The target is an AlpA family transcriptional regulator from Pelomonas saccharophila, possibly only one domain of it. The binder is a nanobody of 124 residues. The site poses a mixed chemical problem: leucines, a methionine and an alanine offer a greasy surface on the helices, but acids (Glu9, Glu45, Glu49, Asp52) surround it, with basic Lys15 and Arg56 close by. A binder must bury nonpolar side chains there while giving the charged groups suitable partners.

Target sequence: METLLSAQEVAALLKVSLRKFEQMVKDGKAPPHIRLGRLRRWPVEEVNEWMDERLREGAGAPHVGEEEN

Starting nanobody sequence: QVQLVESGGGLVQAGGSLRLSCAASRRTIIFYNMAWFRQAPGKEREFVAKIDSDDGSTTYGDSVKGRFTISRDNAEYLVYLQMDSLKPEDTAVYYCAAGLNIRSIDREPNVLYWGQGTQVTVSS

Here is the predicted structure of the unmutated complex.
């Protein structure tokens, strides 16, 4: 069953403040979301896909890009 | 979908030890808080141990404190449960679990991903 996350829940998962996450959304640098009326919701699998892509770019280091295979 | 697969279960005599492993199908698991639960026949599933994804701090259920140790290896995307001084009362199916909030992951409704479980049987 697909779980839908709030902005606060995604921010917690990504270990950033809600304010930082909102800026990422505004800048187009956040996982994709859907709208249910005025509510924004993030399907958890879309968040996982987004995180996986970021990990591929960072290759073993969350903070610093590393040598790719 | 993140899939969690437990291994290392089996039959062991009381006083013995086992090490359970939990493998995740996606490396994004490193962002999640992880926990172990267990369910004995005819009983509700109960919390065993949890480990914080951020600082690695651990918390244990009262019945296993001092005997069980949870740990994780983020480079290999693995979570372990080392079980020492096993008792017949530890007989159960053990489940790996992942969730968002360390404070609430010790409660079933707050678990996002469950493994299929591995049987541990402790004979007297």
């Amino acid at each position: 069953m697909e779980t839908l996350l709030s902005a606060q829940e995604v921010a917690a998962l990504l270990k950033v403040s809600l304010r930082k996450f909102e800026q990422m959304v505004k800048d187009g640098k956040a996982p994709p979301h859907i709208r249910l009326g005025r509510l924004r919701r993030w399907p958890v699998e879309e968040v996982n896909e987004w995180m996986d892509e970021r990990l591929r770019e960072g290759a073993g280091a969350p903070h610093v890009g590393e040598e790719e295979n | 979908q993140v899939q969690l697969v437990e291994s290392g279960g089996g039959l062991v005599q009381a006083g013995g030890s086992l090490r359970l492993s939990c493998a995740a199908s996606r490396r994004t698991i490193i962002f999640y808080n992880m926990a172990w639960f267990r369910q004995a026949p005819g009983k509700e599933r109960e919390f065993v141990a949890k480990i914080d994804s951020d600082d690695g701090s651990t918390t244990y259920g009262d019945s296993v404190k001092g005997r069980f140790t949870i740990s994780r290896d983020n480079a290999e995307y693995l979570v372990y449960l080392q079980m020492d001084s096993l008792k017949p009362e530890d007989t159960a199916v053990y489940y790996c679990a992942a969730g968002l909030n360390i404070r609430s992951i010790d409660r079933e409704p707050n678990v996002l991903y469950w493994g299929q479980g591995t049987q541990v049987t402790v004979s007297s």

Residues are numbered sequentially along each chain, not by an antibody scheme. Every structure and every outcome here is computed; nobody made these nanobodies or measured their binding.

In the starting model, the binder's CDR1 supplied Arg26 and Arg27 to the target's acids, and Phe31 and Tyr32 to its nonpolar patch. CDR2 reached the target's Lys15, while CDR3 contributed Leu100, Leu112 and Tyr113. This design was the first incumbent, and each candidate was compared with the incumbent of its moment.

## Candidate 1: R27H

The modeled complex suggested that R27H, versus the incumbent, did not appreciably change binding to the target, and the incumbent stayed. In CDR1, Arg27 had formed a salt bridge with the target's Asp52 and packed against Leu55 and Arg56, the latter a neighbor of like charge. His27 made only slight contact with Asp52 and Leu55, while the binder's Thr28 gained a hydrogen bond to Asn48. Losing the salt bridge may have been offset by relief from the repulsion near Arg56.

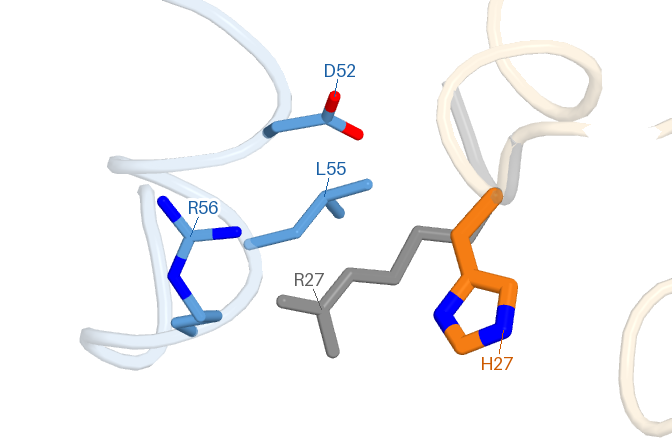
Close-up of R27H, with the old side chain in gray, the new one in orange, and the target's Asp52, Leu55 and Arg56 in blue. These views use one predicted model apiece and draw its polar contacts as dashes; a bond that most other predictions lack is treated as absent in the text.

## Candidate 2: Y32A and Y113L

Binding of the nanobody after Y32A and Y113L together was predicted to be far worse than that of the incumbent, which was kept. Tyr32, in CDR1, had packed on the target's Leu13 and hydrogen-bonded to Asn48; Tyr113, in CDR3, had hydrogen-bonded to Glu45 and Asn48. The model could not place the variant reliably, so its new contacts are unknown. Both replacements remove a polar hydroxyl, which may have mattered, but the pair alone cannot divide the blame.

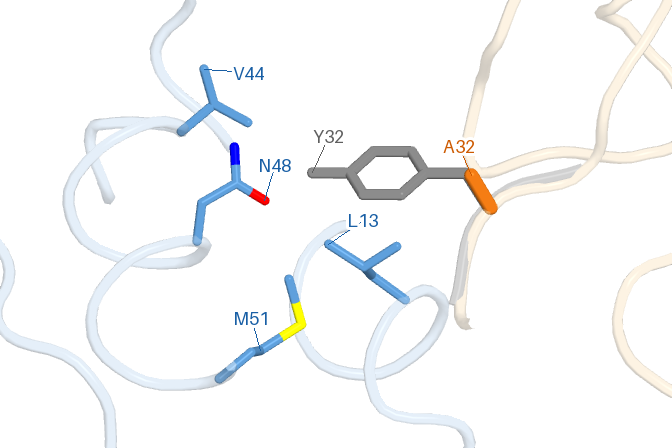
Close-up of Y32A, the variant laid onto the earlier design's pose, with the target's Leu13, Val44, Asn48 and Met51.

## Candidate 3: Y32S

The Y32S variant showed reduced binding to the target in the prediction, so the incumbent remained. This mutation tested the CDR1 position alone. Tyr32 had combined packing on the target's Leu13 with a hydrogen bond to Asn48. Serine keeps a hydroxyl but lacks the aromatic ring, so the lost nonpolar bulk is a plausible cause. No dependable placement was obtained for Ser32, and its actual contacts remain unclear.

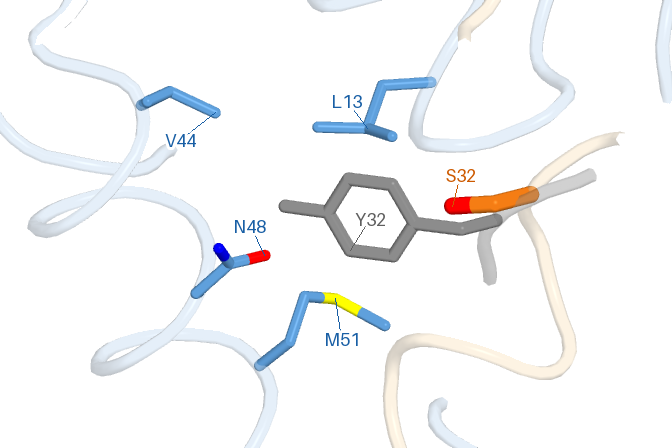
Close-up of Y32S, with the target's Leu13, Val44, Asn48 and Met51.

## Candidate 4: Y113L

The modeled complex suggested that Y113L, versus the incumbent, loosened binding to the target; the incumbent was retained. Here the CDR3 tyrosine was changed on its own. Tyr113 had hydrogen-bonded to the target's Glu45 and Asn48, two polar partners. Leucine's side chain cannot hydrogen-bond, which probably explains the loss, although the variant's pose was too uncertain to show what replaced those contacts.

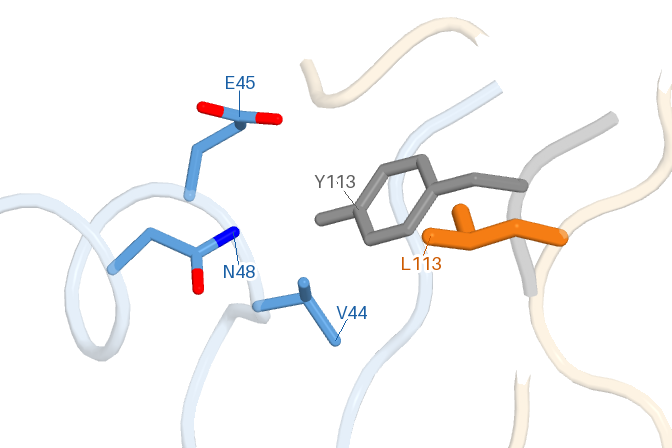
Close-up of Y113L, with the target's Val44, Glu45 and Asn48.

## Candidate 5: I105L

Binding of the nanobody after I105L was predicted to be about on par with that of the incumbent, which stayed in place. Residue 105 lies in CDR3, but neither Ile105 nor Leu105 held a lasting contact with the target. Exchanging one nonpolar side chain for another of the same size, away from the interface, would be expected to matter little.

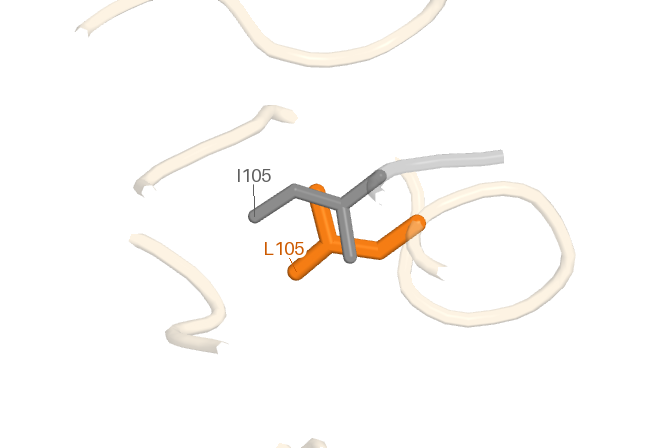
Close-up of I105L, where no target residue is close enough to be drawn.

## Candidate 6: Y32R and L100I

The variant carrying Y32R and L100I showed reduced binding to the target in the prediction, and the incumbent was kept. In CDR1, Tyr32 had packed on the target's Leu13 and hydrogen-bonded to Asn48. In CDR3, Leu100 had packed on Leu5 and Leu13. Arg32 put a positive charge where an aromatic ring had met a leucine, a likely handicap, while Ile100 stayed nonpolar. Neither new side chain was placed with confidence, and their separate effects cannot be told apart.

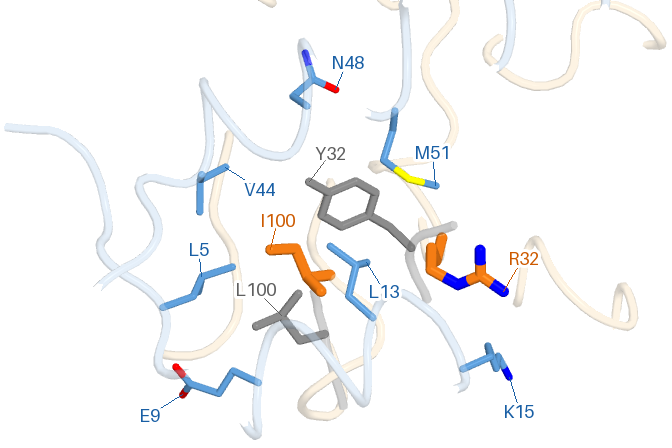
Close-up of L100I and Y32R, with the target's Leu5, Glu9, Leu13, Lys15, Val44, Asn48 and Met51.

## Candidate 7: N101P

The modeled complex suggested that N101P, versus the incumbent, tightened binding to the target by a large margin, and this candidate became the new incumbent. Asn101, in CDR3, had made no lasting contact with the target. Pro101 packed on Ala12 and Leu13. Elsewhere on the binder, Phe31 gained packing on Lys15, Ile102 packed on Gln8, and Arg103 formed a salt bridge with Glu9. Proline is both nonpolar and rigid, so it may have suited the greasy patch while steadying the loop.

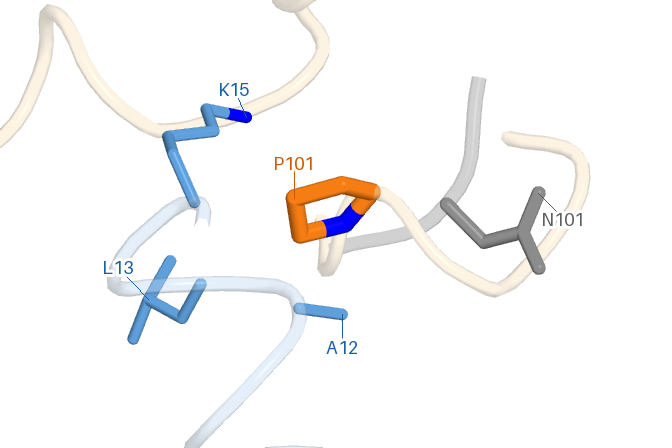
Close-up of N101P, with the target's Ala12, Leu13 and Lys15.

## Candidate 8: P101L

Binding of the nanobody after P101L was predicted to be far worse than that of the incumbent, so Pro101 was kept. Leu101 lost the packing on the target's Ala12 and Leu13 and found no steady replacement. The side chain of the binder's Arg27 gained a hydrogen bond to the backbone of Asp52, evidently too little to compensate. Leucine is nonpolar but flexible, which hints that proline's rigidity mattered as well as its greasiness.

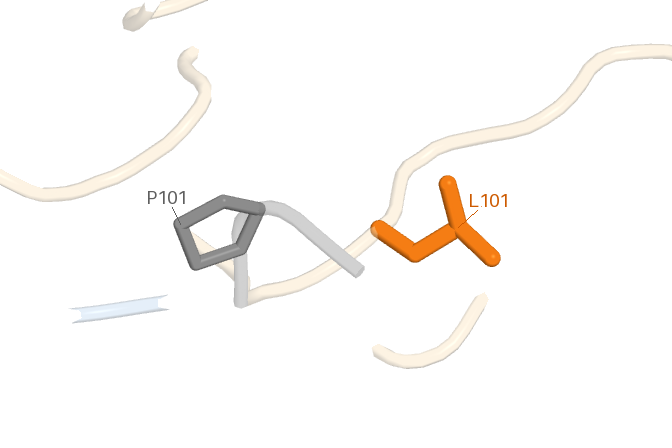
Close-up of P101L, the old binder laid onto the new pose, where no target residue is close enough to be drawn.

## Candidate 9: R27Y

The R27Y variant showed essentially unchanged binding to the target in the prediction, and the incumbent stayed. In the incumbent, Arg27 of CDR1 packed on the target's Leu55. Tyr27 packed instead on Asn48, Met51 and Asp52. Around it, the binder's Arg26 and Ile30 gained contact with Leu55, and Phe31 with Leu14, but Thr28 lost Met51 and Asp52, and Asp54 lost Lys15. The gains and losses plausibly canceled.

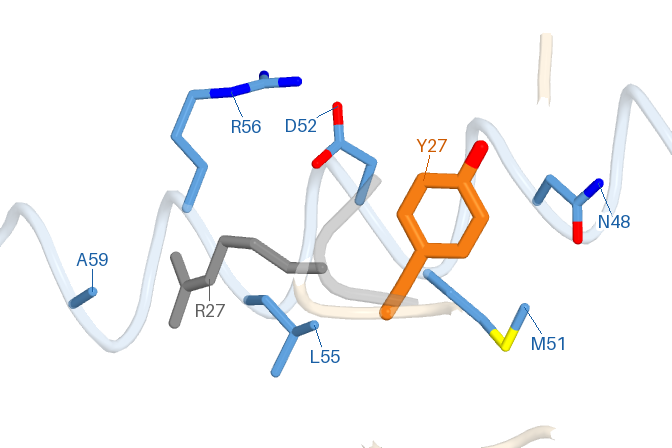
Close-up of R27Y, with the target's Asn48, Met51, Asp52, Leu55, Arg56 and Ala59.

## Candidate 10: R27T

The modeled complex suggested that R27T, versus the incumbent, loosened binding to the target, leaving the incumbent in place. Thr27 exchanged Arg27's packing on the target's Leu55 for a hydrogen bond to Asp52. Threonine is much smaller than arginine, so the lost packing may have cost more than the new bond returned. That account is incomplete, since His27 had also made little contact, in an earlier background, without a clear penalty.

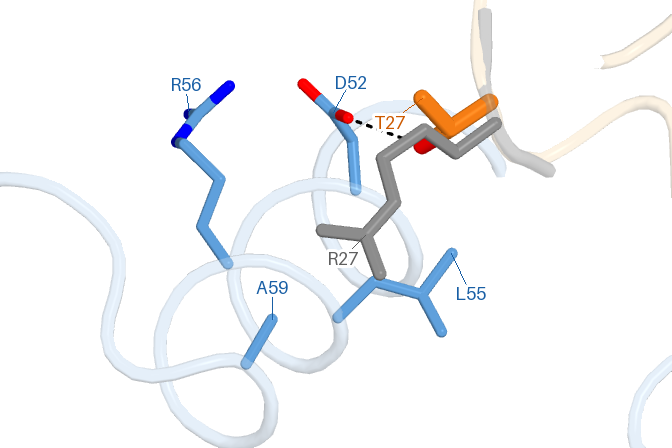
Close-up of R27T, with the target's Asp52, Leu55, Arg56 and Ala59.

## Candidate 11: T28S

Binding of the nanobody after T28S was predicted to be better than that of the incumbent, and this candidate took its place. Thr28, in CDR1, had packed on the target's Asn48, Met51 and Asp52. Ser28 kept the Met51 contact and hydrogen-bonded to Asp52 through both its side chain and its backbone. Nearby in the binder, Arg26 packed on Asp52, Arg27's backbone hydrogen-bonded to Asp52, and Ile30 packed on Leu55. Serine's smaller size may have allowed this closer polar fit.

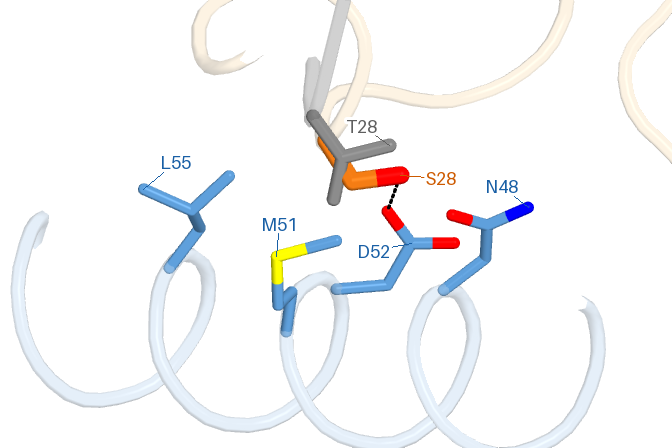
Close-up of T28S, with the target's Asn48, Met51, Asp52 and Leu55.

## Candidate 12: L100F

The L100F variant showed greatly reduced binding to the target in the prediction, so the incumbent was kept. By now Leu100, in CDR3, packed on the target's Leu5, Glu9 and Leu13. Phe100 kept only Leu5, although the binder's Ile102 gained packing on Ala12. Phenylalanine is equally greasy but bulkier, so size, not polarity, is the likelier problem.

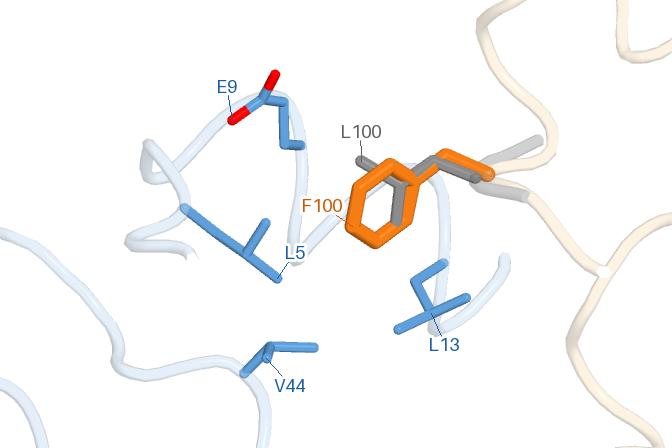
Close-up of L100F, with the target's Leu5, Glu9, Leu13 and Val44.

## Candidate 13: L100A

The modeled complex suggested that L100A, versus the incumbent, loosened binding to the target severely; the incumbent survived. Ala100 retained only a faint contact with the target's Leu13, losing Leu5 and Glu9. Alanine is nonpolar but small, and probably left the space that leucine had filled.

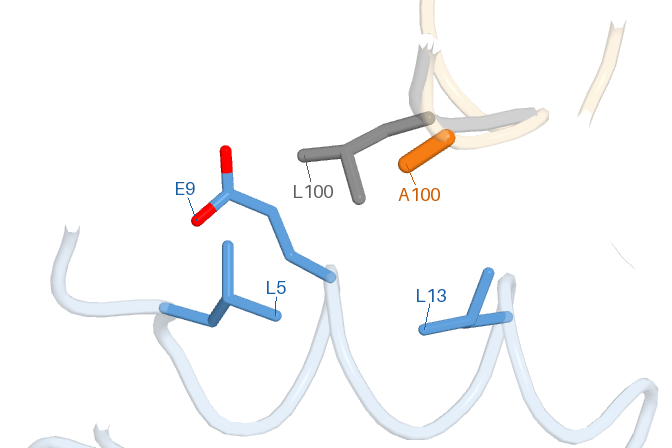
Close-up of L100A, with the target's Leu5, Glu9 and Leu13.

## Candidate 14: N33D and R103K

Binding of the nanobody after N33D and R103K together was predicted to be better than that of the incumbent, and the pair was carried forward. In CDR1, neither Asn33 nor Asp33 had a steady contact with the target. In CDR3, Lys103 preserved Arg103's salt bridge with Glu9, as its positive charge would allow, and the binder's Ile102 gained packing on Ala12. The contacts do not reveal which mutation brought the improvement.

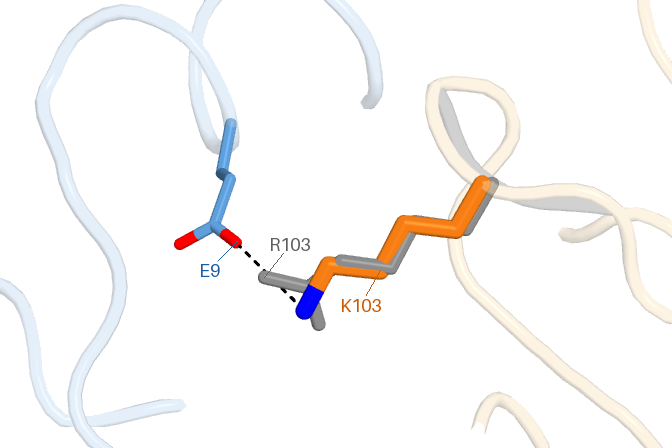
Close-up of R103K, with the target's Glu9.

## Candidate 15: L100T

The L100T variant showed reduced binding to the target in the prediction, and the incumbent stayed. Thr100 kept packing on the target's Leu13 but lost Leu5 and Glu9. The binder's Ile102 moved its contact from Ala12 to Glu9. Threonine is smaller and more polar than leucine, a likely disadvantage against this nonpolar surface.

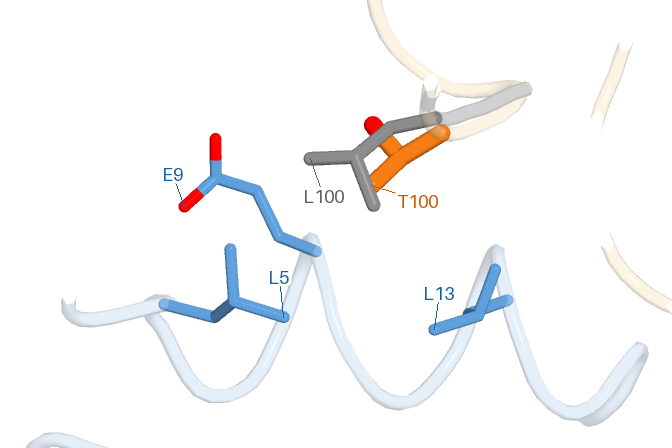
Close-up of L100T, with the target's Leu5, Glu9 and Leu13.

## Candidate 16: R26H and L100K

The modeled complex suggested that R26H with L100K, versus the incumbent, loosened binding to the target drastically, so neither was kept. Arg26, in CDR1, had formed salt bridges with the target's Glu45 and Asp52 and packed on Asn48 and Asp52. Leu100 had packed on Leu5, Glu9 and Leu13. Histidine carries a weaker positive charge than arginine, and lysine brings charge to a greasy contact; either could have hurt. The variant's pose was unreliable, and the two effects remain entangled.

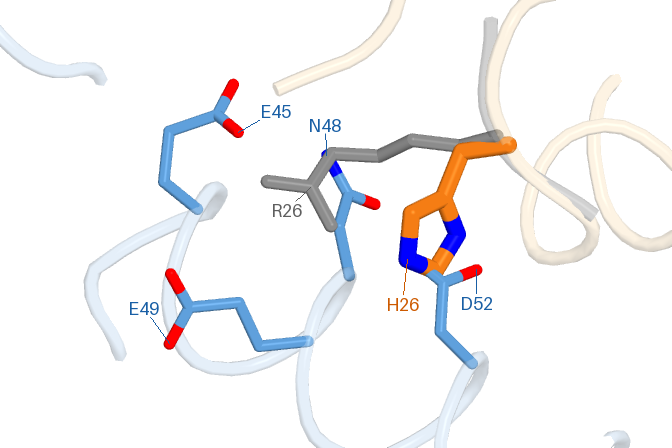
Close-up of R26H, the variant laid onto the earlier design's pose, with the target's Glu45, Asn48, Glu49 and Asp52.

## Candidate 17: S28R and K103Q

Binding of the nanobody after S28R and K103Q was predicted to be far worse than that of the incumbent, which was retained. Arg28 gained a salt bridge with the target's Asp52, a hydrogen bond to Asn48 and packing on Asn48, Met51 and Asp52. Gln103 replaced the salt bridge to Glu9 with a hydrogen bond. Meanwhile, the binder's Arg26 lost its salt bridge with Glu45 and its packing on Asn48 and Asp52. Crowding another positive charge beside Arg26 may have displaced it, but the pair leaves each mutation's share unknown.

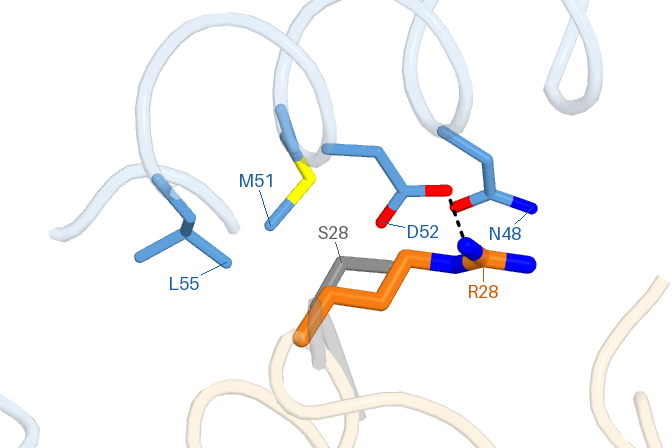
Close-up of S28R, with the target's Asn48, Met51, Asp52 and Leu55.

## Candidate 18: F31D and I102L

The variant with F31D and I102L showed greatly reduced binding to the target in the prediction, and the incumbent held. Phe31, in CDR1, had packed on the target's Leu13, Met51 and Leu55, while its backbone hydrogen-bonded to Lys15. Ile102, in CDR3, had packed on Gln8 and Ala12. Aspartate replaces a large nonpolar ring with a charge, a plausible source of trouble, whereas leucine stays nonpolar. No trustworthy pose emerged, and the mutations were not tested separately.

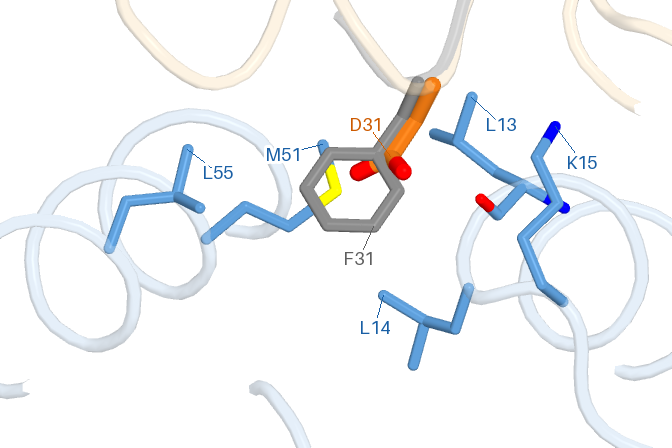
Close-up of F31D, the variant laid onto the earlier design's pose, with the target's Leu13, Leu14, Lys15, Met51 and Leu55.

## The final design

The best design was therefore the incumbent set by candidate 14, carrying T28S, N33D, N101P and R103K. It was predicted to bind far better than the starting nanobody.

Final nanobody sequence: QVQLVESGGGLVQAGGSLRLSCAASRRSIIFYDMAWFRQAPGKEREFVAKIDSDDGSTTYGDSVKGRFTISRDNAEYLVYLQMDSLKPEDTAVYYCAAGLPIKSIDREPNVLYWGQGTQVTVSS

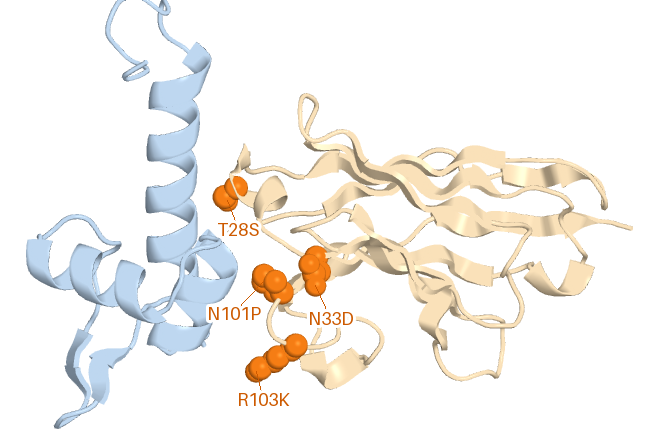
The whole final complex, with the target in pale blue, the binder in pale orange, and the side chains that differ from the start as orange spheres.

## What this target wants from a binder

The predictions favor a nonpolar core framed by matched polar contacts. At binder position 100, leucine is the best choice seen: phenylalanine, alanine and threonine each did worse alone, so both size and greasiness seem to count. Position 101 favors proline against the target's Ala12 and Leu13; asparagine and leucine were clearly inferior.

Tyrosine is favored at 32, where ring and hydroxyl meet Leu13 and Asn48, and at 113, where the partners are Glu45 and Asn48. Serine at 32 and leucine at 113 each weakened predicted binding alone. Serine is preferred to threonine at 28, near Asp52. Position 27 is more forgiving: histidine and tyrosine roughly matched arginine, but threonine did not.

Other lessons are less certain. Arg26 faces the target's acids, Phe31 fills the patch around Leu13, Met51 and Leu55, and a basic residue at 103 can pair with Glu9. These roles fit the chemistry, yet their replacements were tested only alongside other mutations, as was N33D. The predictions advise against shrinking or overfilling the leucine contact at 100, removing the tyrosines, or judging a mutation by its new contacts alone: Arg28 gained several in a candidate that still fared far worse.